The surface this binder covers, on a DJ-1/PfpI family protein from Faecalibacillus intestinalis, is the edge of a beta strand, the largely hydrophobic helix face beside it, and parts of the surrounding loops and helices.

Target sequence: MMKKAAIIIASGFEEGEALTIADIIKRAHLQCDLVGFEQEVKGGHEIIVRCDHILNETLLDYDMVILPGGYGGAEAMKNNPTLISYLQQTKKW

Starting minibinder: QKYLKLDLDDDDVDIEFDEDGVIGFKATEDEDGGYLRFHAFIDENGIIFVFVEVDLEDEKAFEKFTKLVEKLVELFKEEEEEEEQ

The two are predicted to dock like this:
């Protein structure tokens, strides 16, 4: 099964960080999904992105999870108890 | 203990090890007005977590950011090949 990556985006995310990562991954011919707290997410520079998925427990089926920092990363941690619970289980966070 | 093998020929990159078998690395640059934070580690289930923050207006920070992402992708693809054997 081909490996796949998810990029978590939330309202106010930094478009350049998230989309550059997605572009690089896709150019390498790997699956990369945009996963948001909503179907359409507006970035900090007002670019609206339609996500591939709304965040849920299937996030744990990805082989790589990318959290662009700044506003988007903080929002992802604040608004998802499942994500927070998983990060706490790894002892790294 | 599981190791991520990244070829990072940059003085600002630290490799972090975790006693619970999670191995990561951290890249930070903020002395010249640019900001780059790139932290990747692999958890006990084999999922790679990447936290990134970069000053997109700083050309040096952006270049390092893209190179780190490309190296991470290379490692990600190498692990896929090993698992398929």
């Amino acid at each position: 099964m081909m490996k796949k990556a998810a990029i978590i985006i939330a309202s106010g995310f930094e478009e350049g960080e998230a989309l550059t990562i997605a572009d690089i991954i896709k150019r390498a011919h790997l699956q990369c999904d945009l996963v948001g707290f909503e179907q359409e997410v507006k970035g900090g520079h007002e670019i609206i992105v339609r996500c591939d998925h709304i965040l849920n427990e299937t996030l744990l089926d990805y082989d790589m999870v990318i959290l662009p920092g700044g506003y988007g990363g903080a929002e992802a941690m604040k608004n998802n108890p499942t994500l927070i619970s998983y990060l706490q289980q790894t002892k790294k966070w | 203990q599981k190791y991520l093998k990244l070829d990072l020929d940059d003085d600002d990159v630290d490799i972090e090890f975790d006693e619970d078998g999670v191995i990561g690395f951290k890249a930070t640059e903020d002395e010249d007005g640019g900001y780059l934070r790139f932290h990747a580690f692999i958890d006990e289930n084999g999922i790679i977590f990447v936290f990134v923050e970069v000053d997109l207006e700083d050309e040096k920070a952006f270049e390092k950011f893209t190179k780190l992402v490309e190296k991470l992708v290379e490692l990600f693809k190498e692990e896929e090949e090993e698992e398929e054997q």

Binder strand 4 pairs with that edge, with I48, V50 and V52 making backbone hydrogen bonds to target D63, V65, L67 and G69. The binder's helix lays F65, V69, L72 and V73 across target I21, I24, I25 and M64, and its acidic end meets target K3. All structures here are modeled, and every binding outcome is a prediction drawn from them, not a measurement. Each round edits the best design so far, the baseline.

Round 1 makes I47F+F49H, and predicted binding weakens relative to the baseline. Binder F47 trades target L60 for Y62, D63, V65 and T90, while H49 leaves target V65, Y86 and L87 for K91. A polar histidine probably suits that hydrophobic patch poorly, though either edit could be responsible.

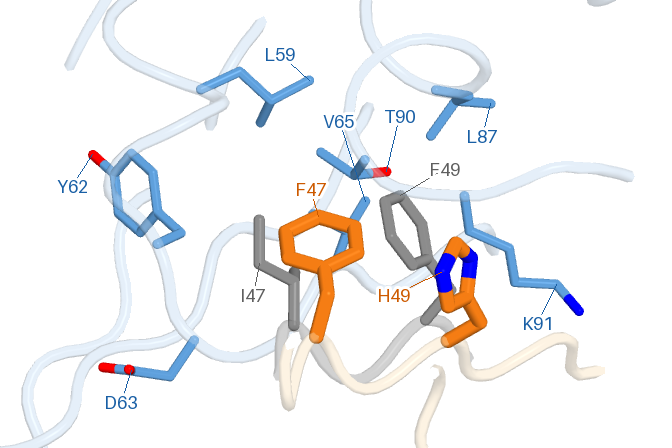
I47F+F49H, with old side chains gray, new ones orange, and target residues, including V65, L87 and K91, blue. Each close-up shows one of several predicted models, with close polar atoms joined by dashes; a bond that most other predictions lack is treated as absent in the text.

In round 2, modeling F51Y+E83D suggests essentially unchanged binding, so the baseline stays. Binder Y51 lies against target G69 instead of L67, L87 and W93, and the shorter D83 loses the salt bridge to target K3. The contacts do not explain why these losses cost so little.

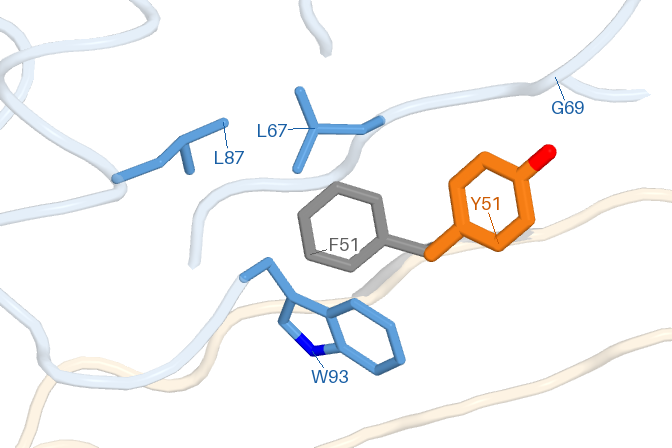
F51Y with target L67, G69, L87 and W93.

For round 3, D20F+L72A, predicted affinity declines from the baseline. Binder loop position 20 has no lasting contact with the target as either residue. Alanine at 72 no longer reaches target M64, and binder T66 loses target I24, so lost packing under the helix is the likelier cause.

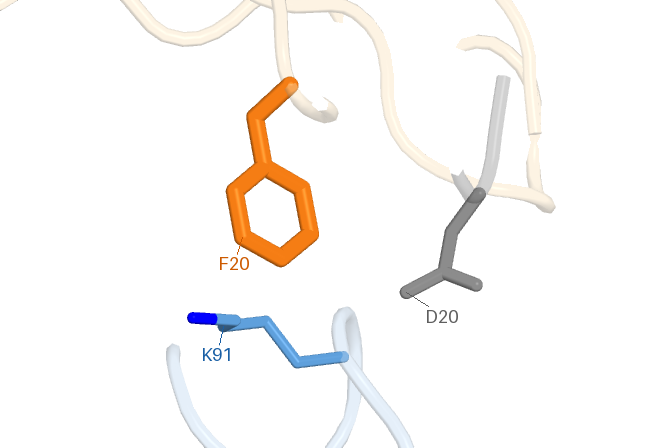
D20F near target K91, with the old binder laid onto the new pose.

With F49L+V52T in place in round 4, computed binding is about the same, and neither edit is kept. Binder L49 holds target V65 and L87 but drops Y86. T52 gives up target I21, hydrogen bonds to E17 and extends the backbone pairing to G70. The polar gains may offset the lost packing.

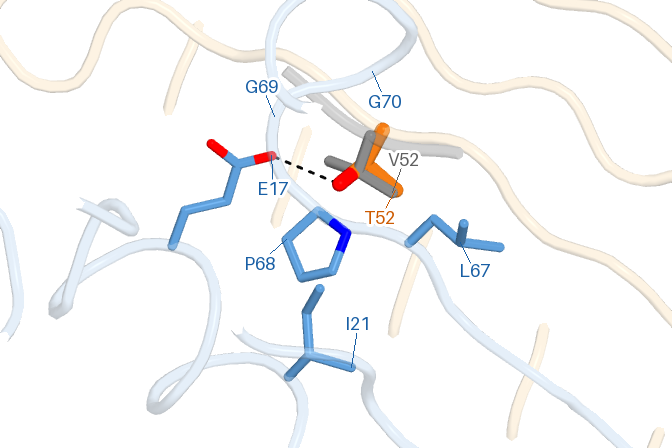
V52T with target E17, I21, L67 and G70.

Round 5, F76L+E80Q, is predicted to be favorable and becomes the baseline. Binder L76 keeps target K3, L30 and M64 while releasing K4 and D63. Where E80 only rested against target K3, Q80 also covers M1 and M2 and hydrogen bonds to the K3 backbone. An amide can donate a hydrogen bond where a carboxylate cannot, which may help secure this end of the helix, but the smaller leucine could contribute too.

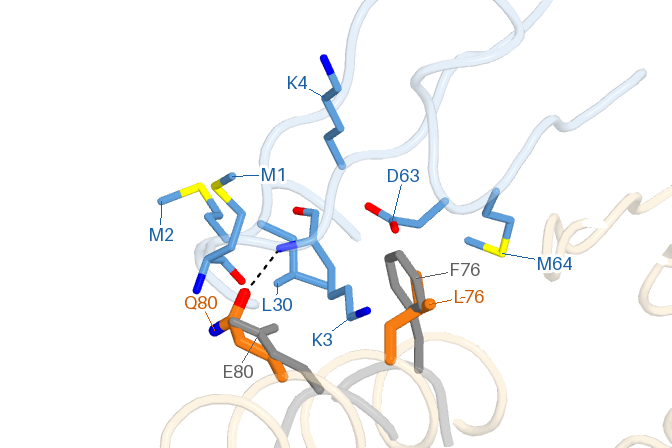
F76L+E80Q with target M1, M2, K3, L30 and M64.

After F41L+V73F in round 6, the modeled interface is far less stable. Binder L41 loses target T90, and F73 leaves target I25 for K3, L30 and M64. The pose shifts, with binder F65 coming off target E17 and T20. I suspect the ring is too bulky for the space valine occupied.

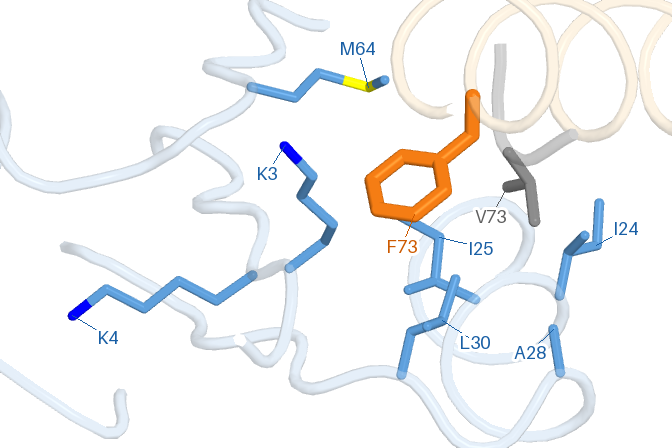
V73F with target K3, I25, L30 and M64.

Round 7 brings V50R+Q80L, and predicted binding weakens sharply. The variant cannot be placed reliably on the target, so only the old contacts guide us. Binder V50 sat against target M64 and I66, an awkward place for a long, charged arginine, and a leucine side chain at 80 cannot hydrogen bond to the target K3 backbone. Either could matter.

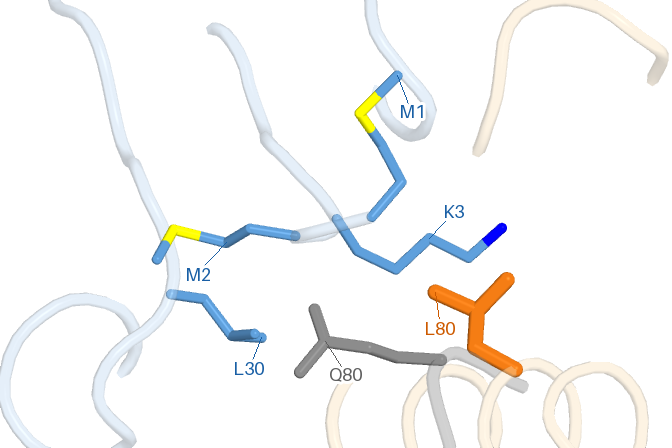
Q80L with target M1, M2 and K3, the variant laid onto the earlier design's pose.

Modeling F41L+E53R in round 8 suggests little change in binding, and the baseline stands. Binder position 41 moves from target T90 to W93, while binder D43 and F49 pick up T90. Position 53 only grazes target E17 and G70 before and after, perhaps why its charge can be reversed.

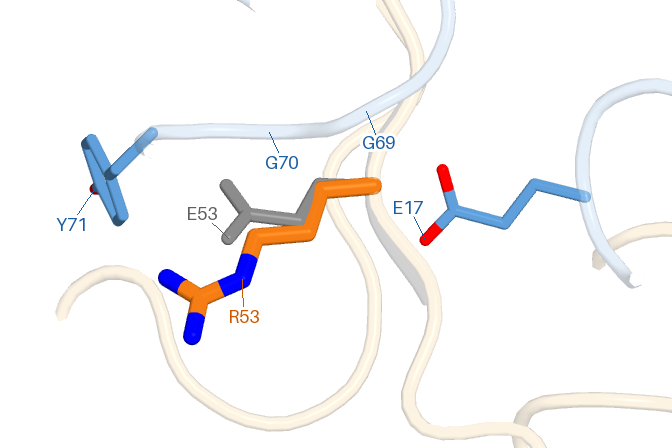
E53R with target E17, G69 and G70.

For I47K+V52T in round 9, predicted affinity shows no real departure from the baseline, which is retained. Binder K47 replaces hydrophobic contact with target L60 by a hydrogen bond to its backbone. T52 loses target P68, preserves the strand pairing and again bonds to E17. These look like roughly even trades.

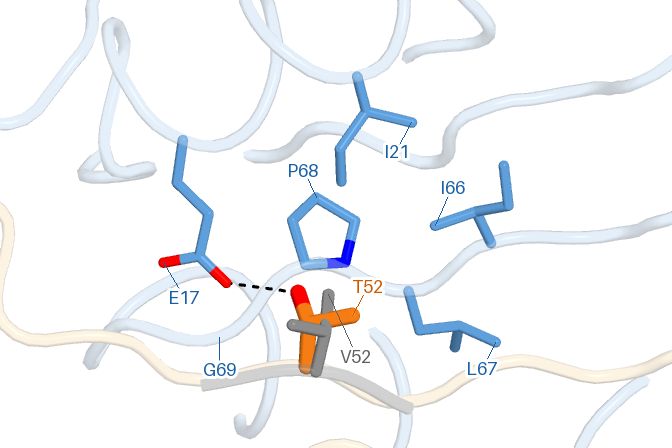
V52T with target E17, L67, P68 and G69.

With R37P+Q80H in round 10, expected binding is far weaker than the baseline's. Binder H80 loses glutamine's hold on target M1, M2 and K3. Position 37 has no persistent target contact either way, but proline could distort binder strand 3. Losses farther off, including binder F41 from target T90 and binder K77 from target A28, suggest a broader disturbance.

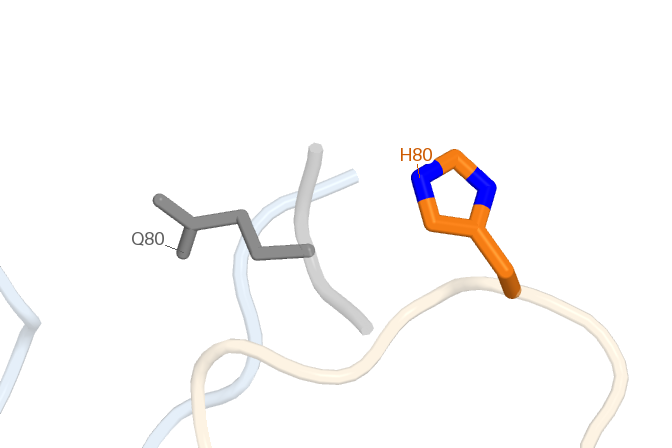
Q80H, with the old binder laid onto the new pose and no target residue near enough to draw.

Round 11, E44L+V73F, is computed to be strongly unfavorable. Binder L44 newly brushes target T90 and K91. F73 spreads from target I25 onto I24, L30 and M64, while neighboring binder L76 loses target L30. V73F has now fared badly with different partners, which points to crowding, although it has not been tested alone.

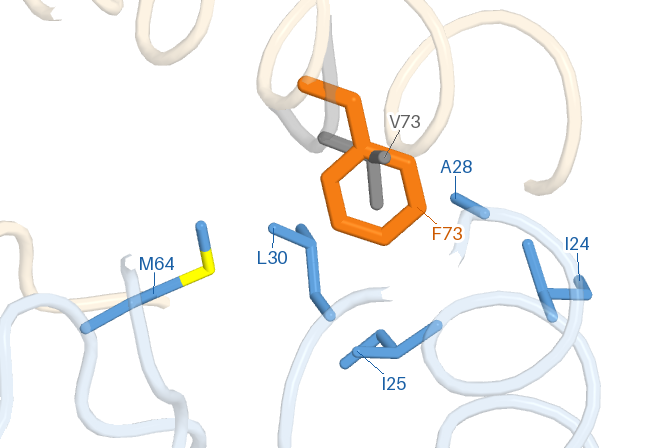
V73F with target I24, I25, L30 and M64.

The modeled interface after round 12, L56N+E79Y, is plausibly less stable. Binder N56 gains a hydrogen bond to target E14 but surrenders leucine's packing against E14, G16 and E17. Y79 loses a marginal contact with target K3, and binder Q80 loses its bond to that residue's backbone. The cost could lie at either site.

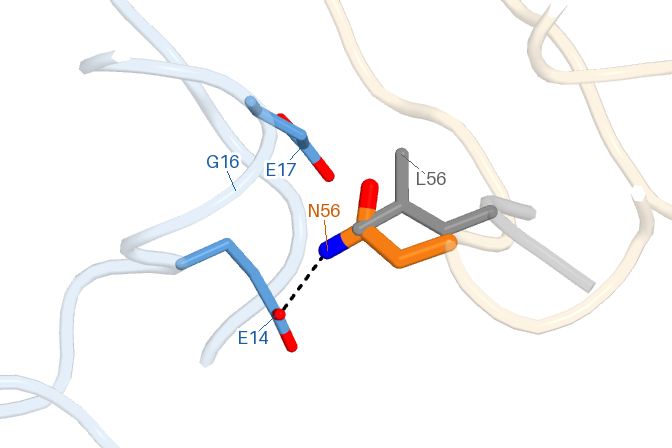
L56N with target E14, G16 and E17.

Round 13 tries I48Q+E70F, and predicted binding is greatly weakened. Binder Q48 keeps the backbone pairing with target V65 but loses both the D63 pairing and the M64 packing. F70 settles against target I24, which glutamate only skimmed. I infer that a polar residue loosens the paired strand by more than the ring can repay.

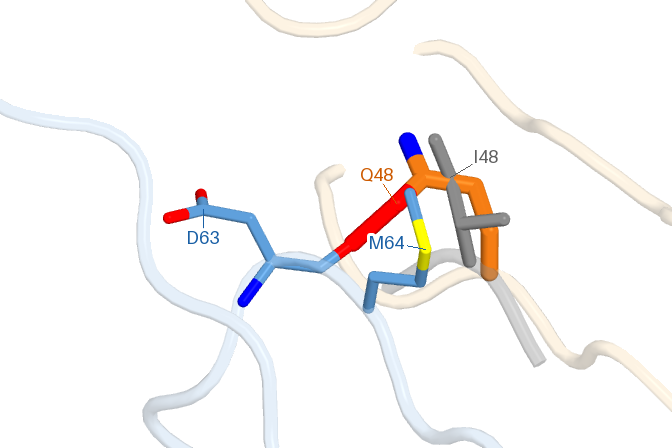
I48Q with target D63 and M64.

In round 14, modeling L56V+D58S suggests better binding, and both edits join the baseline. Binder V56 retains target E14 and E17 but leaves G16, and position 58 has no regular target contact before or after. Along the helix, binder V73 and K77 both gain packing against target A28. The altered loop may let the helix seat better, though the local contacts do not show how.

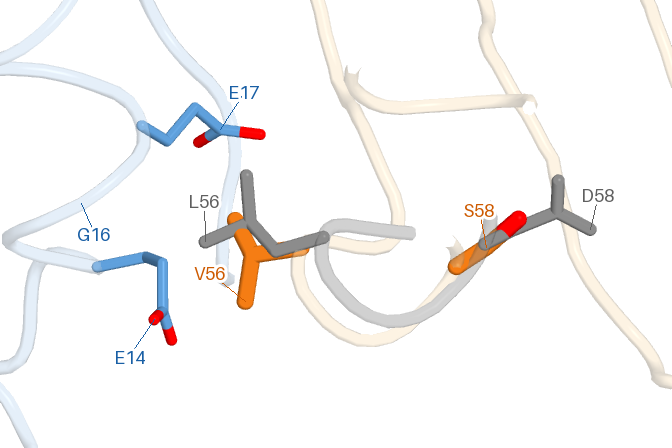
L56V+D58S with target E14, G16 and E17.

For round 15, L72F+E84D, predicted affinity falls far below the baseline. Binder F72 still meets target M64, and D84 turns a glancing contact with target M1 into a hydrogen bond to its backbone. However, binder V73 and K77 lose target A28 altogether, as though the larger ring props the helix away.

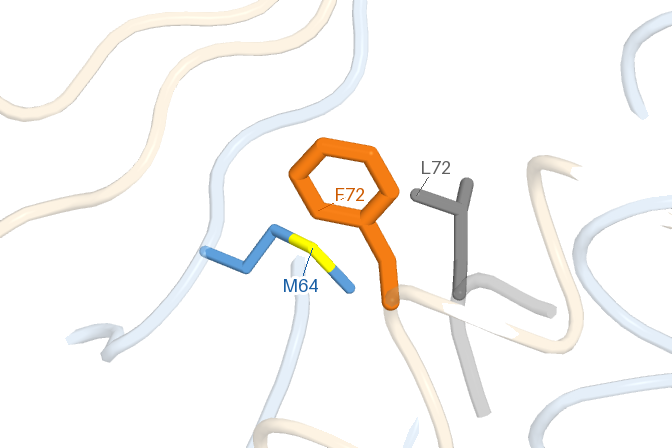
L72F with target M64.

With F49M+F65L in round 16, computed binding is weaker than the baseline's. Binder M49 keeps target V65 but loses L87, and L65 keeps target I21 but loses E17 and T20. Each covers less than the phenylalanine it replaces, and gains elsewhere, such as binder F62 against target G16, apparently fall short.

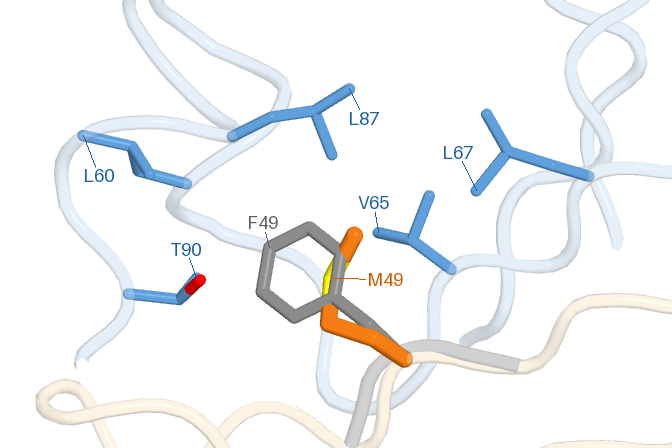
F49M with target V65, L67 and L87.

Round 17, D20E+F65M, has no clear predicted effect and is not carried forward. Binder E20 preserves the backbone hydrogen bond that D20 now makes to target K92. M65 loses target T20 but holds E17 and I21, so methionine's reach may let it stand in for the ring. A new salt bridge from binder E79 to target K3 may also offset losses.

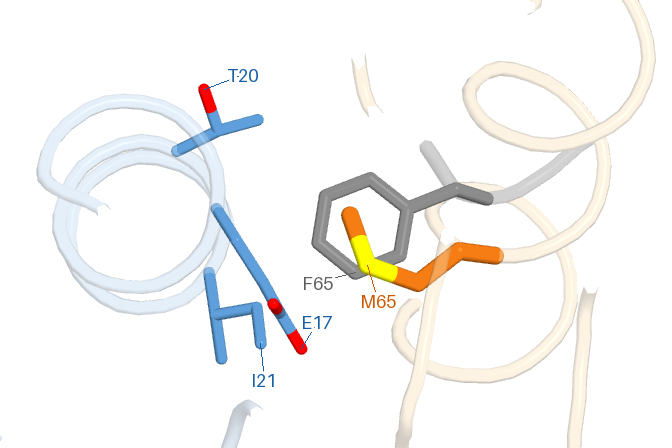
F65M with target E17, T20 and I21.

After E53D+F62M in round 18, the interface is predicted to be less stable. Binder D53 still lies against target G69 but brings its negative charge close to E17. M62 scarcely reaches target T20, where phenylalanine had packed. Repulsion and lost packing are both reasonable explanations.

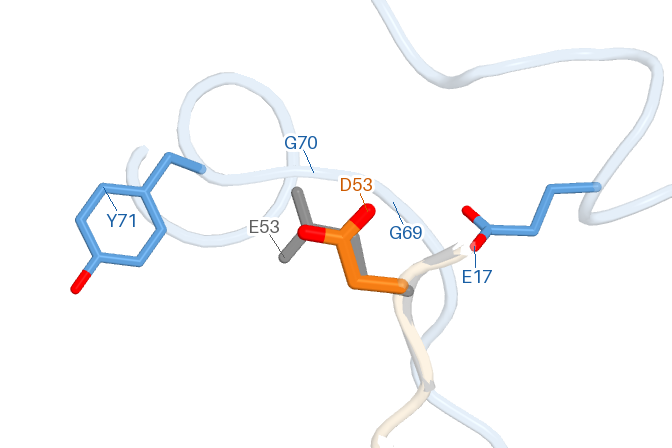
E53D with target E17, G69 and G70.

The best design overall carries L56V+D58S+F76L+E80Q, from rounds 5 and 14. It is predicted to bind far better than the start, and its interface is modeled with confidence.

Final sequence: QKYLKLDLDDDDVDIEFDEDGVIGFKATEDEDGGYLRFHAFIDENGIIFVFVEVDVESEKAFEKFTKLVEKLVELLKEEQEEEEQ

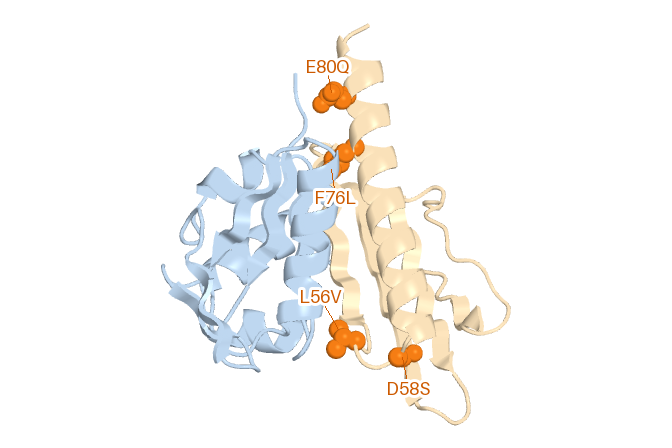
The whole final complex, with the target pale blue, the binder pale orange and side chains that differ from the start as orange spheres.

The predictions favor a binder that pairs with the target's strand edge and supports that pairing with hydrophobic side chains: binder I48 and V50 against target M64, and binder F49 and F51 against target L87. Leucine appears acceptable at binder position 49, as do tyrosine at 51 and threonine at 52. On the helix, they favor phenylalanine at 62, phenylalanine or methionine at 65, and modest aliphatic residues at 69, 72, 73 and 76. At the margins, the preferred combinations are V56 with S58 in the loop, and L76 with Q80, whose amide reaches the target's N-terminal backbone.

Since the edits came in pairs, what to avoid is an inference. In the binder, the predictions argue against aromatic bulk at 72 or 73, polar or charged residues at 48 or 50, proline within strand 3, an aspartate at 53 close to target E17, and replacements for Q80 that give up its hydrogen bond.